Designing a minibinder against a Lactobacillaceae universal stress protein

Target sequence: MLSNSYKRILVPIDGSKATPKVMETAIQVARLNDAHLDILNVAQVNQLADGYADILALSEDQTFDLVQLVTARLRDLKEEALQAGVKSVDIHVRFGNPKQVIAKDFPLDHQPDLIVMGRTGLTALERVLVGSVTAYVQRFAPCDVLTVRI

Starting binder: MSEKKIIQIYKILDLISTKVRSLIEKAKKEGNDEELEKLEKILKEINKVRRELEQILFGDSSPDILKEILKQ

Predicted structure:
């Protein structure tokens, strides 16, 4: 049981089909541990040439629209967590590479002791498929990582 | 100053903080303690401002605080 061992839980949200299941698990763990929950979205723009998307190329209007969309979603998730009994919830919008932000930058700033992430389902060719962000975070994050099976 | 401009400032500040972190990692790998100390001080100040902007933009009272700022 994941009770009384975690104080600060990070749940990165990517808007995929996994989001409801990941949030449900993060909320349950946060309630059981009386933990603070940080709900994070890493806003991405189109990736080019293995690098980060040039987020600085977005217009002022495009940036506003992206942030408004993401923030509205995160506020809904925060309300869901609060209504489910999580006492302390913050939402975060960050920019850049999800691997770097989730595994290194955000943990440096906020010291989570647990990260809750989704795991992709099994495929016919591979019985276990883990998304590239989740795999990276599992290897390089400075804390425990809980992967949620969809 | 409009809400759009405040969000743009926050985006730029967040991206700058990310760049400073990558430089810190490089300084650690190279053993450049003088550069590391300078970069950590810079990051601390950037993060202080970034977190204040996060409260304004995403905190529980953010719409009201933002209205007060934009009145200036």
């Amino acid at each position: 049981m994941l009770s009384n061992s975690y104080k600060r839980i990070l749940v990165p949200i990517d808007g995929s089909k996994a989001t409801p299941k990941v949030m449900e698990t993060a909320i349950q763990v946060a309630r059981l541990n009386d933990a603070h929950l940080d709900i994070l979205n890493v806003a991405q723009v189109n990736q080019l040439a293995d690098g980060y998307a040039d987020i600085l190329a977005l217009s002022e209007d495009q940036t506003f629209d992206l942030v408004q969309l993401v923030t509205a979603r995160l506020r809904d998730l925060k309300e869901e967590a609060l209504q489910a009994g999580v006492k302390s919830v913050d939402i975060h919008v960050r920019f850049g590479n999800p691997k770097q932000v989730i595994a290194k930058d955000f943990p440096l700033d906020h010291q989570p002791d647990l990260i809750v992430m989704g795991r992709t389902g099994l495929t016919a060719l591979e019985r276990v498929l883990v998304g590239s962000v989740t795999a990276y975070v599992q290897r390089f994050a400075p804390c425990d990582v809980l992967t949620v099976r969809i | 100053m409009s809400e759009k401009k405040i969000i743009q400032i926050y985006k730029i500040l967040d991206l700058i903080s990310t760049k400073v972190r990558s430089l810190i990692e490089k300084a650690k790998k190279e053993g450049n303690d003088e550069e590391l100390e300078k970069l950590e001080k810079i990051l601390k100040e950037i993060n202080k401002v970034r977190r204040e902007l996060e409260q304004i933009l995403f905190g529980d009272s953010s719409p009201d605080i933002l209205k007060e700022i934009l009145k200036q």

All structures and binding effects here were computed, and none was measured.

1. The first variant combined Glu3Leu and Arg21Lys in the binder. Glu3 had rested against target Phe64, while Arg21 touched target Asp105 and Leu108 and formed a salt bridge with Asp109. Binding held steady, per the model, so the starting design remained the baseline. Both replacements kept those contacts, and Lys21, like arginine, sat near the target's positive Arg94, which probably explains why little moved.

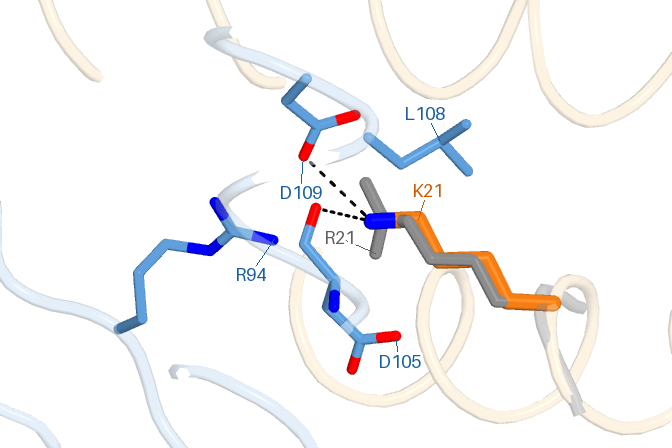
Arg21Lys beside target Arg94, Asp105, Leu108 and Asp109, with the old side chain gray, the new one orange and target residues blue. Only one of the repeated predictions is pictured each time, with dashes for its possible hydrogen bonds; the text goes by what most predictions agree on, which may be fewer bonds.

2. Next came Lys11Met and Arg50Lys. Lys11 had hydrogen-bonded to target Thr63 and the Ile55 backbone, and Arg50 had paired with target Asp109. The predicted grip was looser than before. Met11 found nonpolar contacts but could not make those hydrogen bonds, and Lys50 lost the salt bridge. Either loss could have mattered.

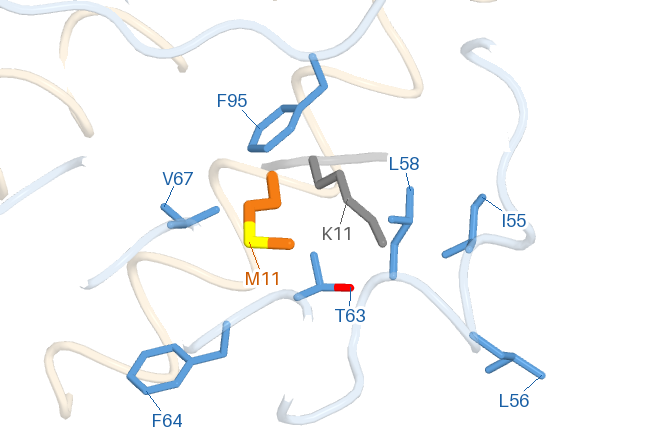
Lys11Met among target Ile55, Leu58, Thr63, Val67 and Phe95.

3. Lys4Trp was paired with Thr18Arg. Lys4 had lain against target Glu60 and Phe64 and bridged to Asp61, whereas Thr18 only grazed target Phe95 and Asp105. By the model's reckoning, this was a far weaker binder than the baseline. It could not be placed reliably, so lost charge pairing and crowding by larger side chains were only guesses at the cause.

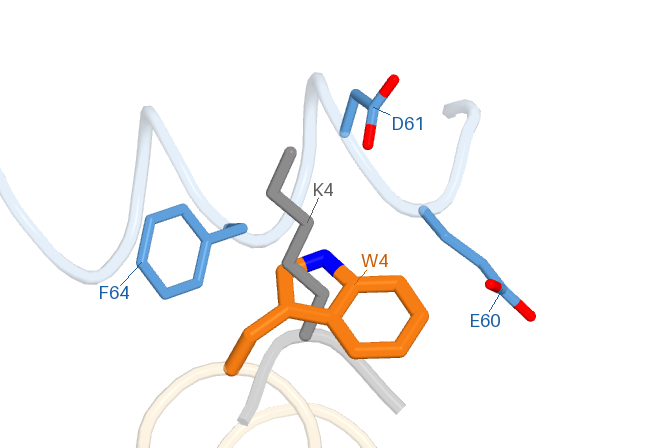
Lys4Trp near target Glu60, Asp61 and Phe64.

4. Lys11Ala and Phe58Glu altered the lysine at target Thr63 and a ring lying on target Val67, Thr71, Ile91 and Val93. The predicted effect was much weaker binding. No dependable binding geometry emerged. Putting a charge on that largely hydrophobic patch was plausibly costly, though alanine also removed the lysine's reach.

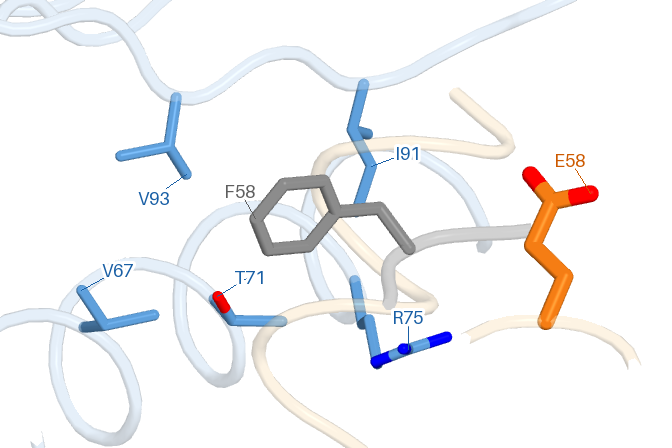
Phe58Glu laid onto the earlier design's pose, by target Val67, Thr71, Ile91 and Val93.

5. This variant carried Asp14Glu and Leu57Glu. Asp14 had bridged to target Arg94 and hydrogen-bonded to the Phe95 backbone, while Leu57's backbone bonded to target Arg75. Binding dropped sharply, per the model, which settled on no clear arrangement. Glutamate's extra carbon may have spoiled the fit at 14, or a charge at 57 may have disturbed the binder's own helices.

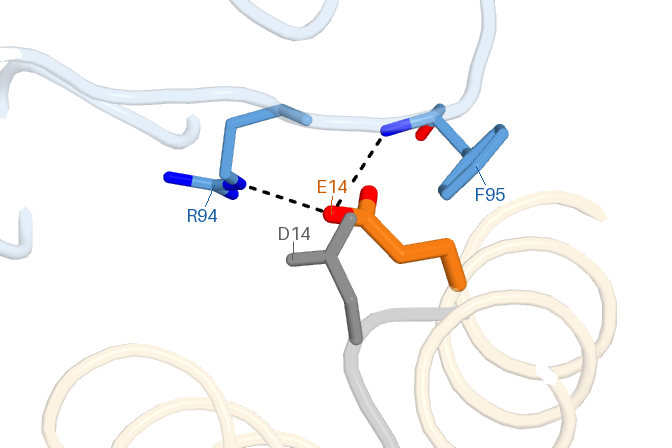
Asp14Glu beside target Arg94 and Phe95.

6. Arg21Val and Ser22Gln replaced the arginine between target Arg94 and Asp109 and a serine with no regular partner. The predicted grip was much tighter than before, and this became the baseline. Val21 lay against target Asp105 and Leu108, Gln22 hydrogen-bonded to target Tyr52, and binder Thr18 gained contact with the same tyrosine and Asp105. Relieving repulsion from Arg94 may have outweighed the lost salt bridge, but the glutamine could equally have contributed.

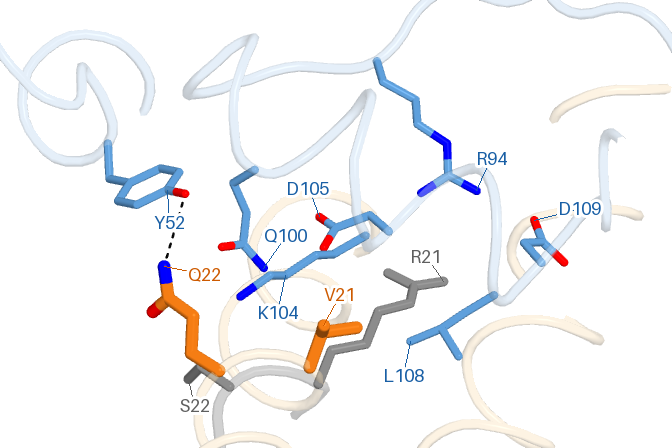
Arg21Val and Ser22Gln with target Tyr52, Arg94, Asp105, Leu108 and Asp109.

7. Glu3Met and Lys11Arg followed. Glu3 had touched target Phe64, and Lys11 had bonded to target Thr63 and the Ile55 and Leu58 backbones. The model rated this a far weaker binder than the baseline. Met3 scarcely reached Phe64. Arg11 still made hydrogen bonds, but binder Asp14 lost its salt bridge to target Arg94 and binder Leu15 left target Phe95, suggesting that the first helix had shifted.

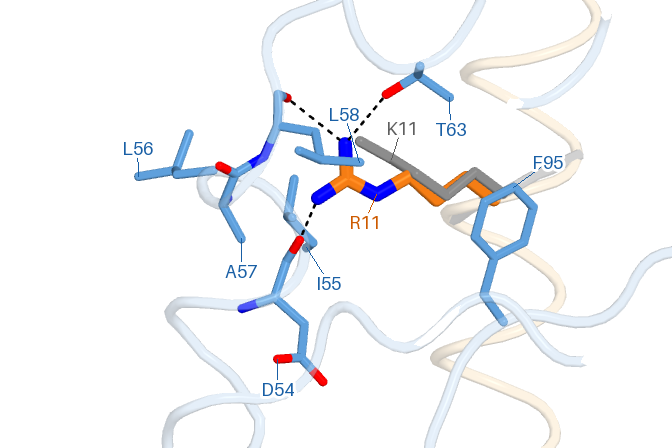
Lys11Arg among target Asp54, Ile55, Leu58, Thr63 and Phe95.

8. Lys11Met was combined with Asn47His, changing the same hydrogen-bonding lysine and an asparagine that touched target Asp109. The expected effect was weaker binding. His47 bonded to target Asp105 and reached Leu108, but Met11 retained only target Phe95, and binder Asp14 again lost its bridge to target Arg94. The gains at one site apparently did not cover the losses at the other.

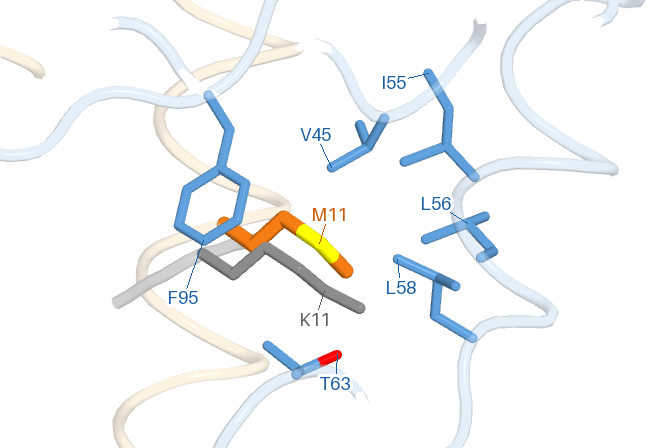
Lys11Met near target Ile55, Leu58, Thr63 and Phe95.

9. Leu43Trp and Arg51Leu changed the second helix, where Leu43 had no lasting target contact and Arg51 bridged to target Asp109. Binding rose, per the model, and both changes entered the baseline. Trp43 spread over target Leu108 and Asp109, while Leu51 merely brushed target His110. The large ring probably buried additional surface, although it was not tested alone.

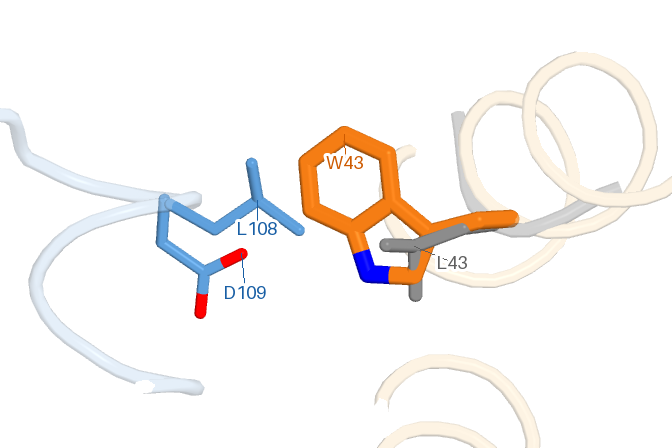
Leu43Trp beside target Leu108 and Asp109.

10. Lys11Met was then tried with Ile16Lys. In this baseline Lys11 bonded to target Thr63 and leaned on Phe95, and Ile16 had no consistent target contact. The predicted grip was no tighter or looser than before, and the baseline stood. Met11 touched both residues without the hydrogen bond, and Lys16 stayed clear of the target. Here the lysine's carbon chain seemed to matter more than its charge.

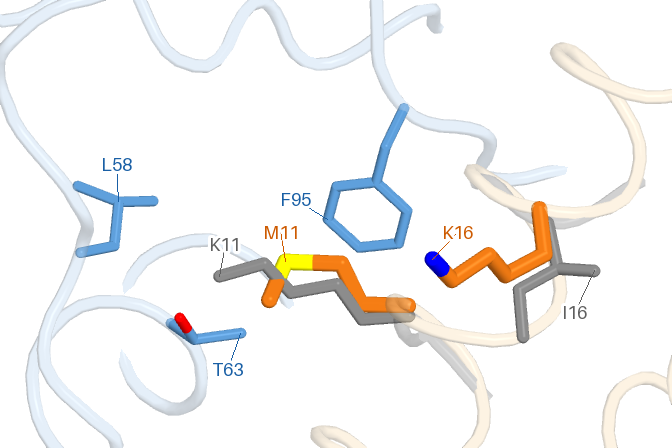
Lys11Met and Ile16Lys, with target Leu58, Thr63 and Phe95.

11. Ile7His and Asp60Glu altered an isoleucine nestled against target Phe64 and Val67 and a loop aspartate paired with target Lys78. By the model's reckoning, the variant was a much weaker binder, and its position on the target was uncertain. A polar ring on a hydrophobic patch seemed the likelier problem, since the change at 60 preserved the charge.

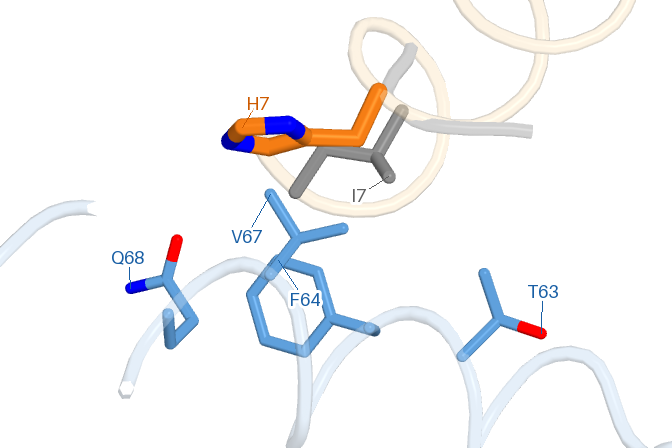
Ile7His near target Thr63, Phe64, Val67 and Gln68.

12. Lys11Tyr came with Glu54Asp. The old residues had hydrogen-bonded to target Thr63 and His92, respectively. The predicted effect was weaker binding. Tyr11 touched target Leu58, Thr63 and Phe95 without a hydrogen bond, and Asp54 still reached His92. The contacts did not clearly explain the decline, since methionine had given up the same bond at no apparent cost.

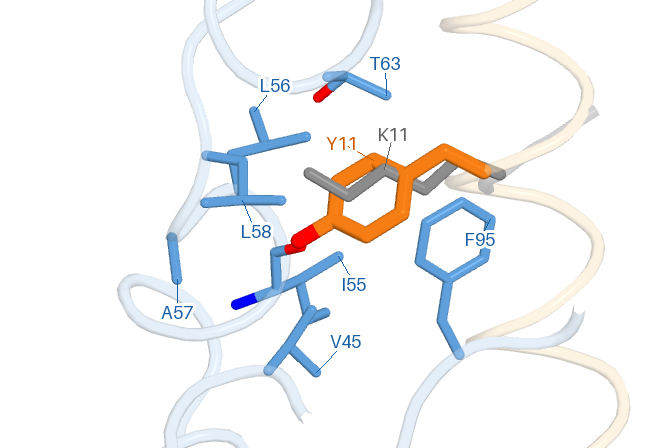
Lys11Tyr among target Leu58, Thr63 and Phe95.

13. Asp14Arg and Arg50Lys changed the residues bridging to target Arg94 and Asp109, respectively. Binding fell steeply, per the model, and no trustworthy complex was obtained. Reversing the charge at 14 would have set arginine against arginine, a plausible cause, though the lysine may have added to it.

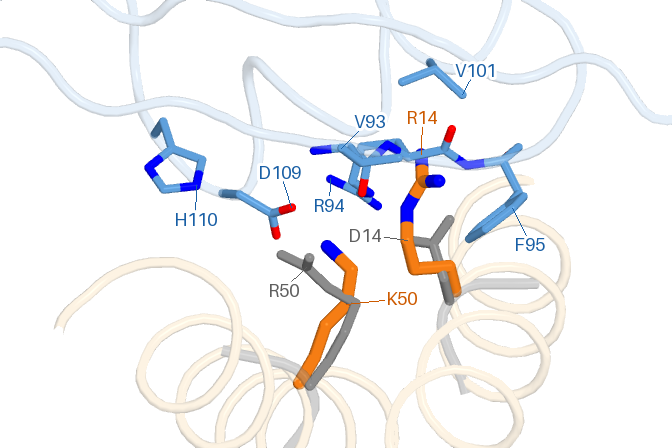
Asp14Arg and Arg50Lys laid onto the earlier design's pose, by target Arg94, Phe95 and Asp109.

14. Glu3Arg and Glu25Arg reversed two charges. Glu3 had rested on target Phe64, and Glu25 had paired with target Lys104. The modelled grip was far looser than before. Arg3 bonded to target Gln68 but approached the positive Arg75, and Arg25 bridged to target Asp105 while still lying against Lys104. Binder Asp14 also lost its bridge to target Arg94. Nearby like charges probably outweighed the new bonds.

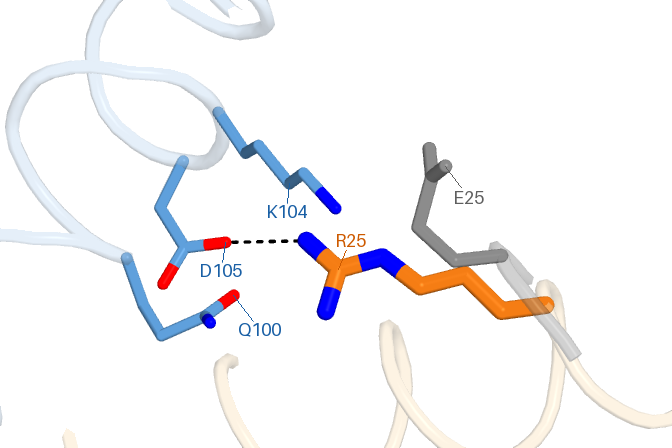
Glu25Arg beside target Gln100, Lys104 and Asp105.

15. Ile7Val and Leu51Phe trimmed the residue on target Phe64 and Val67 and enlarged the one skimming target His110. The model judged this a far weaker binder than the baseline. Val7 kept its partners and Phe51 met target Asp109 and His110, but binder Arg50 lost contact with target Arg94, and binder Glu54 with target His92. The ring may have displaced the second helix, or valine may have filled its site less well.

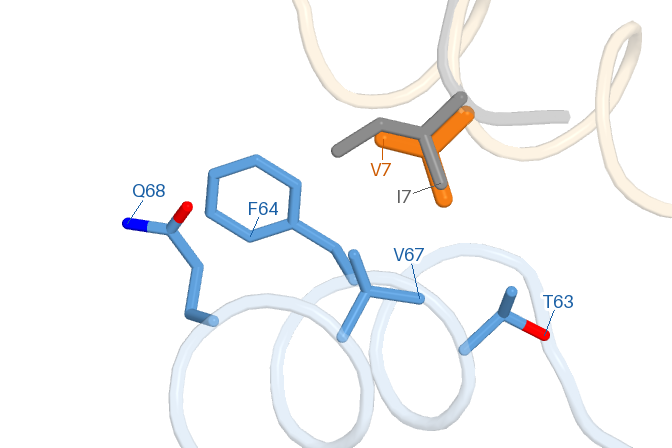
Ile7Val near target Thr63, Phe64 and Val67.

16. Lys11Met and Arg50Lys were repeated on the current baseline, where Lys11 bonded to target Thr63, and Arg50 lay against target Arg94 while bridging to Asp109. The expected effect was weaker binding. Lys50 kept the bridge but no longer leaned on Arg94, which also lost its pairing with binder Asp14. Since Met11 had been tolerated in variant 10, Arg50Lys was the likelier cause, unless Ile16Lys had compensated there.

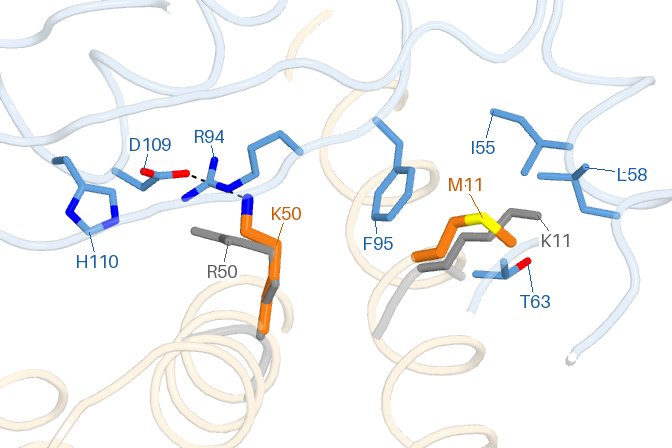
Lys11Met and Arg50Lys with target Thr63, Arg94, Phe95 and Asp109.

17. Val21Lys was paired with Leu57Trp. Val21 had sat against target Lys104, Asp105 and Leu108, and Leu57's backbone had bonded to target Arg75. Binding dropped sharply, per the model. Lys21 bridged to Asp105 and Trp57 reached target Phe64 and Val67, yet binder Thr18, Gln22 and Trp43 all lost contacts. Either larger side chain might have pried the surfaces apart.

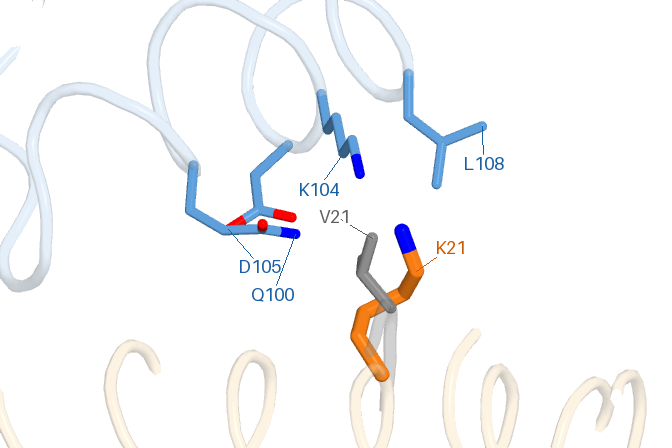
Val21Lys among target Gln100, Lys104, Asp105 and Leu108.

18. Lys5Gln and Phe58Tyr changed a lysine paired with target Glu60 and the ring on target Val67, Thr71 and Val93. The predicted grip was much looser than before. Gln5 hardly reached Glu60, and Tyr58 traded target Thr71 for Ile91. The lost salt bridge, a hydroxyl in hydrophobic surroundings, or both could have been responsible.

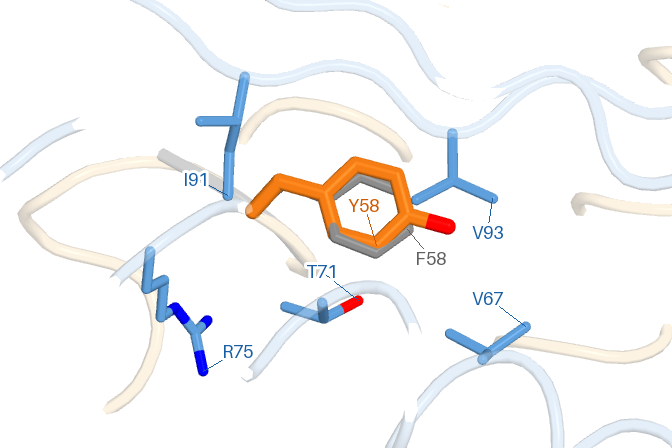
Phe58Tyr by target Val67, Thr71, Ile91 and Val93.

The best design overall was variant 9, carrying Arg21Val, Ser22Gln, Leu43Trp and Arg51Leu. It was predicted to bind far better than the start, with a confidently modelled interface.

Final binder: MSEKKIIQIYKILDLISTKVVQLIEKAKKEGNDEELEKLEKIWKEINKVRLELEQILFGDSSPDILKEILKQ

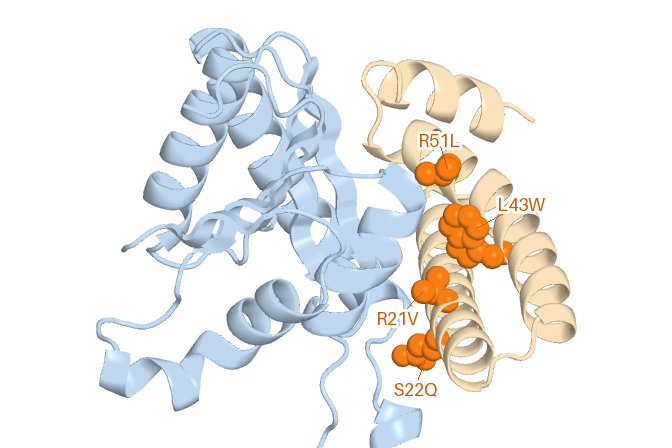
The final complex, with the target pale blue, the binder pale orange and side chains that differ from the start as orange spheres.

Because changes came in pairs, the preferences at single positions remained inferences. The predictions favored hydrophobic binder residues on the target's nonpolar patches: Ile7 on Phe64 and Val67, Phe58 on Val67, Thr71 and Val93, and compact Val21 and broad Trp43 around Leu108. Binder Tyr10 and Leu15 flanked target Phe95, and Gln22 finished against target Gln100. Position 11 suited a long, slender side chain, with lysine the safest.

The predictions also favored keeping complementary charges, especially binder Asp14 at target Arg94 and binder Arg50 at target Asp109. At the edges, binder Lys4, Lys5, Glu25 and Asp60 paired with target Asp61, Glu60, Lys104 and Lys78, respectively. The predictions argued against polar groups at binder positions 7 and 58, extra bulk at 11, and added positive charge near target Arg75, Arg94 or Lys104. Even conservative swaps deserved caution, and new contacts were a poor bargain when they came with the loss of established ones.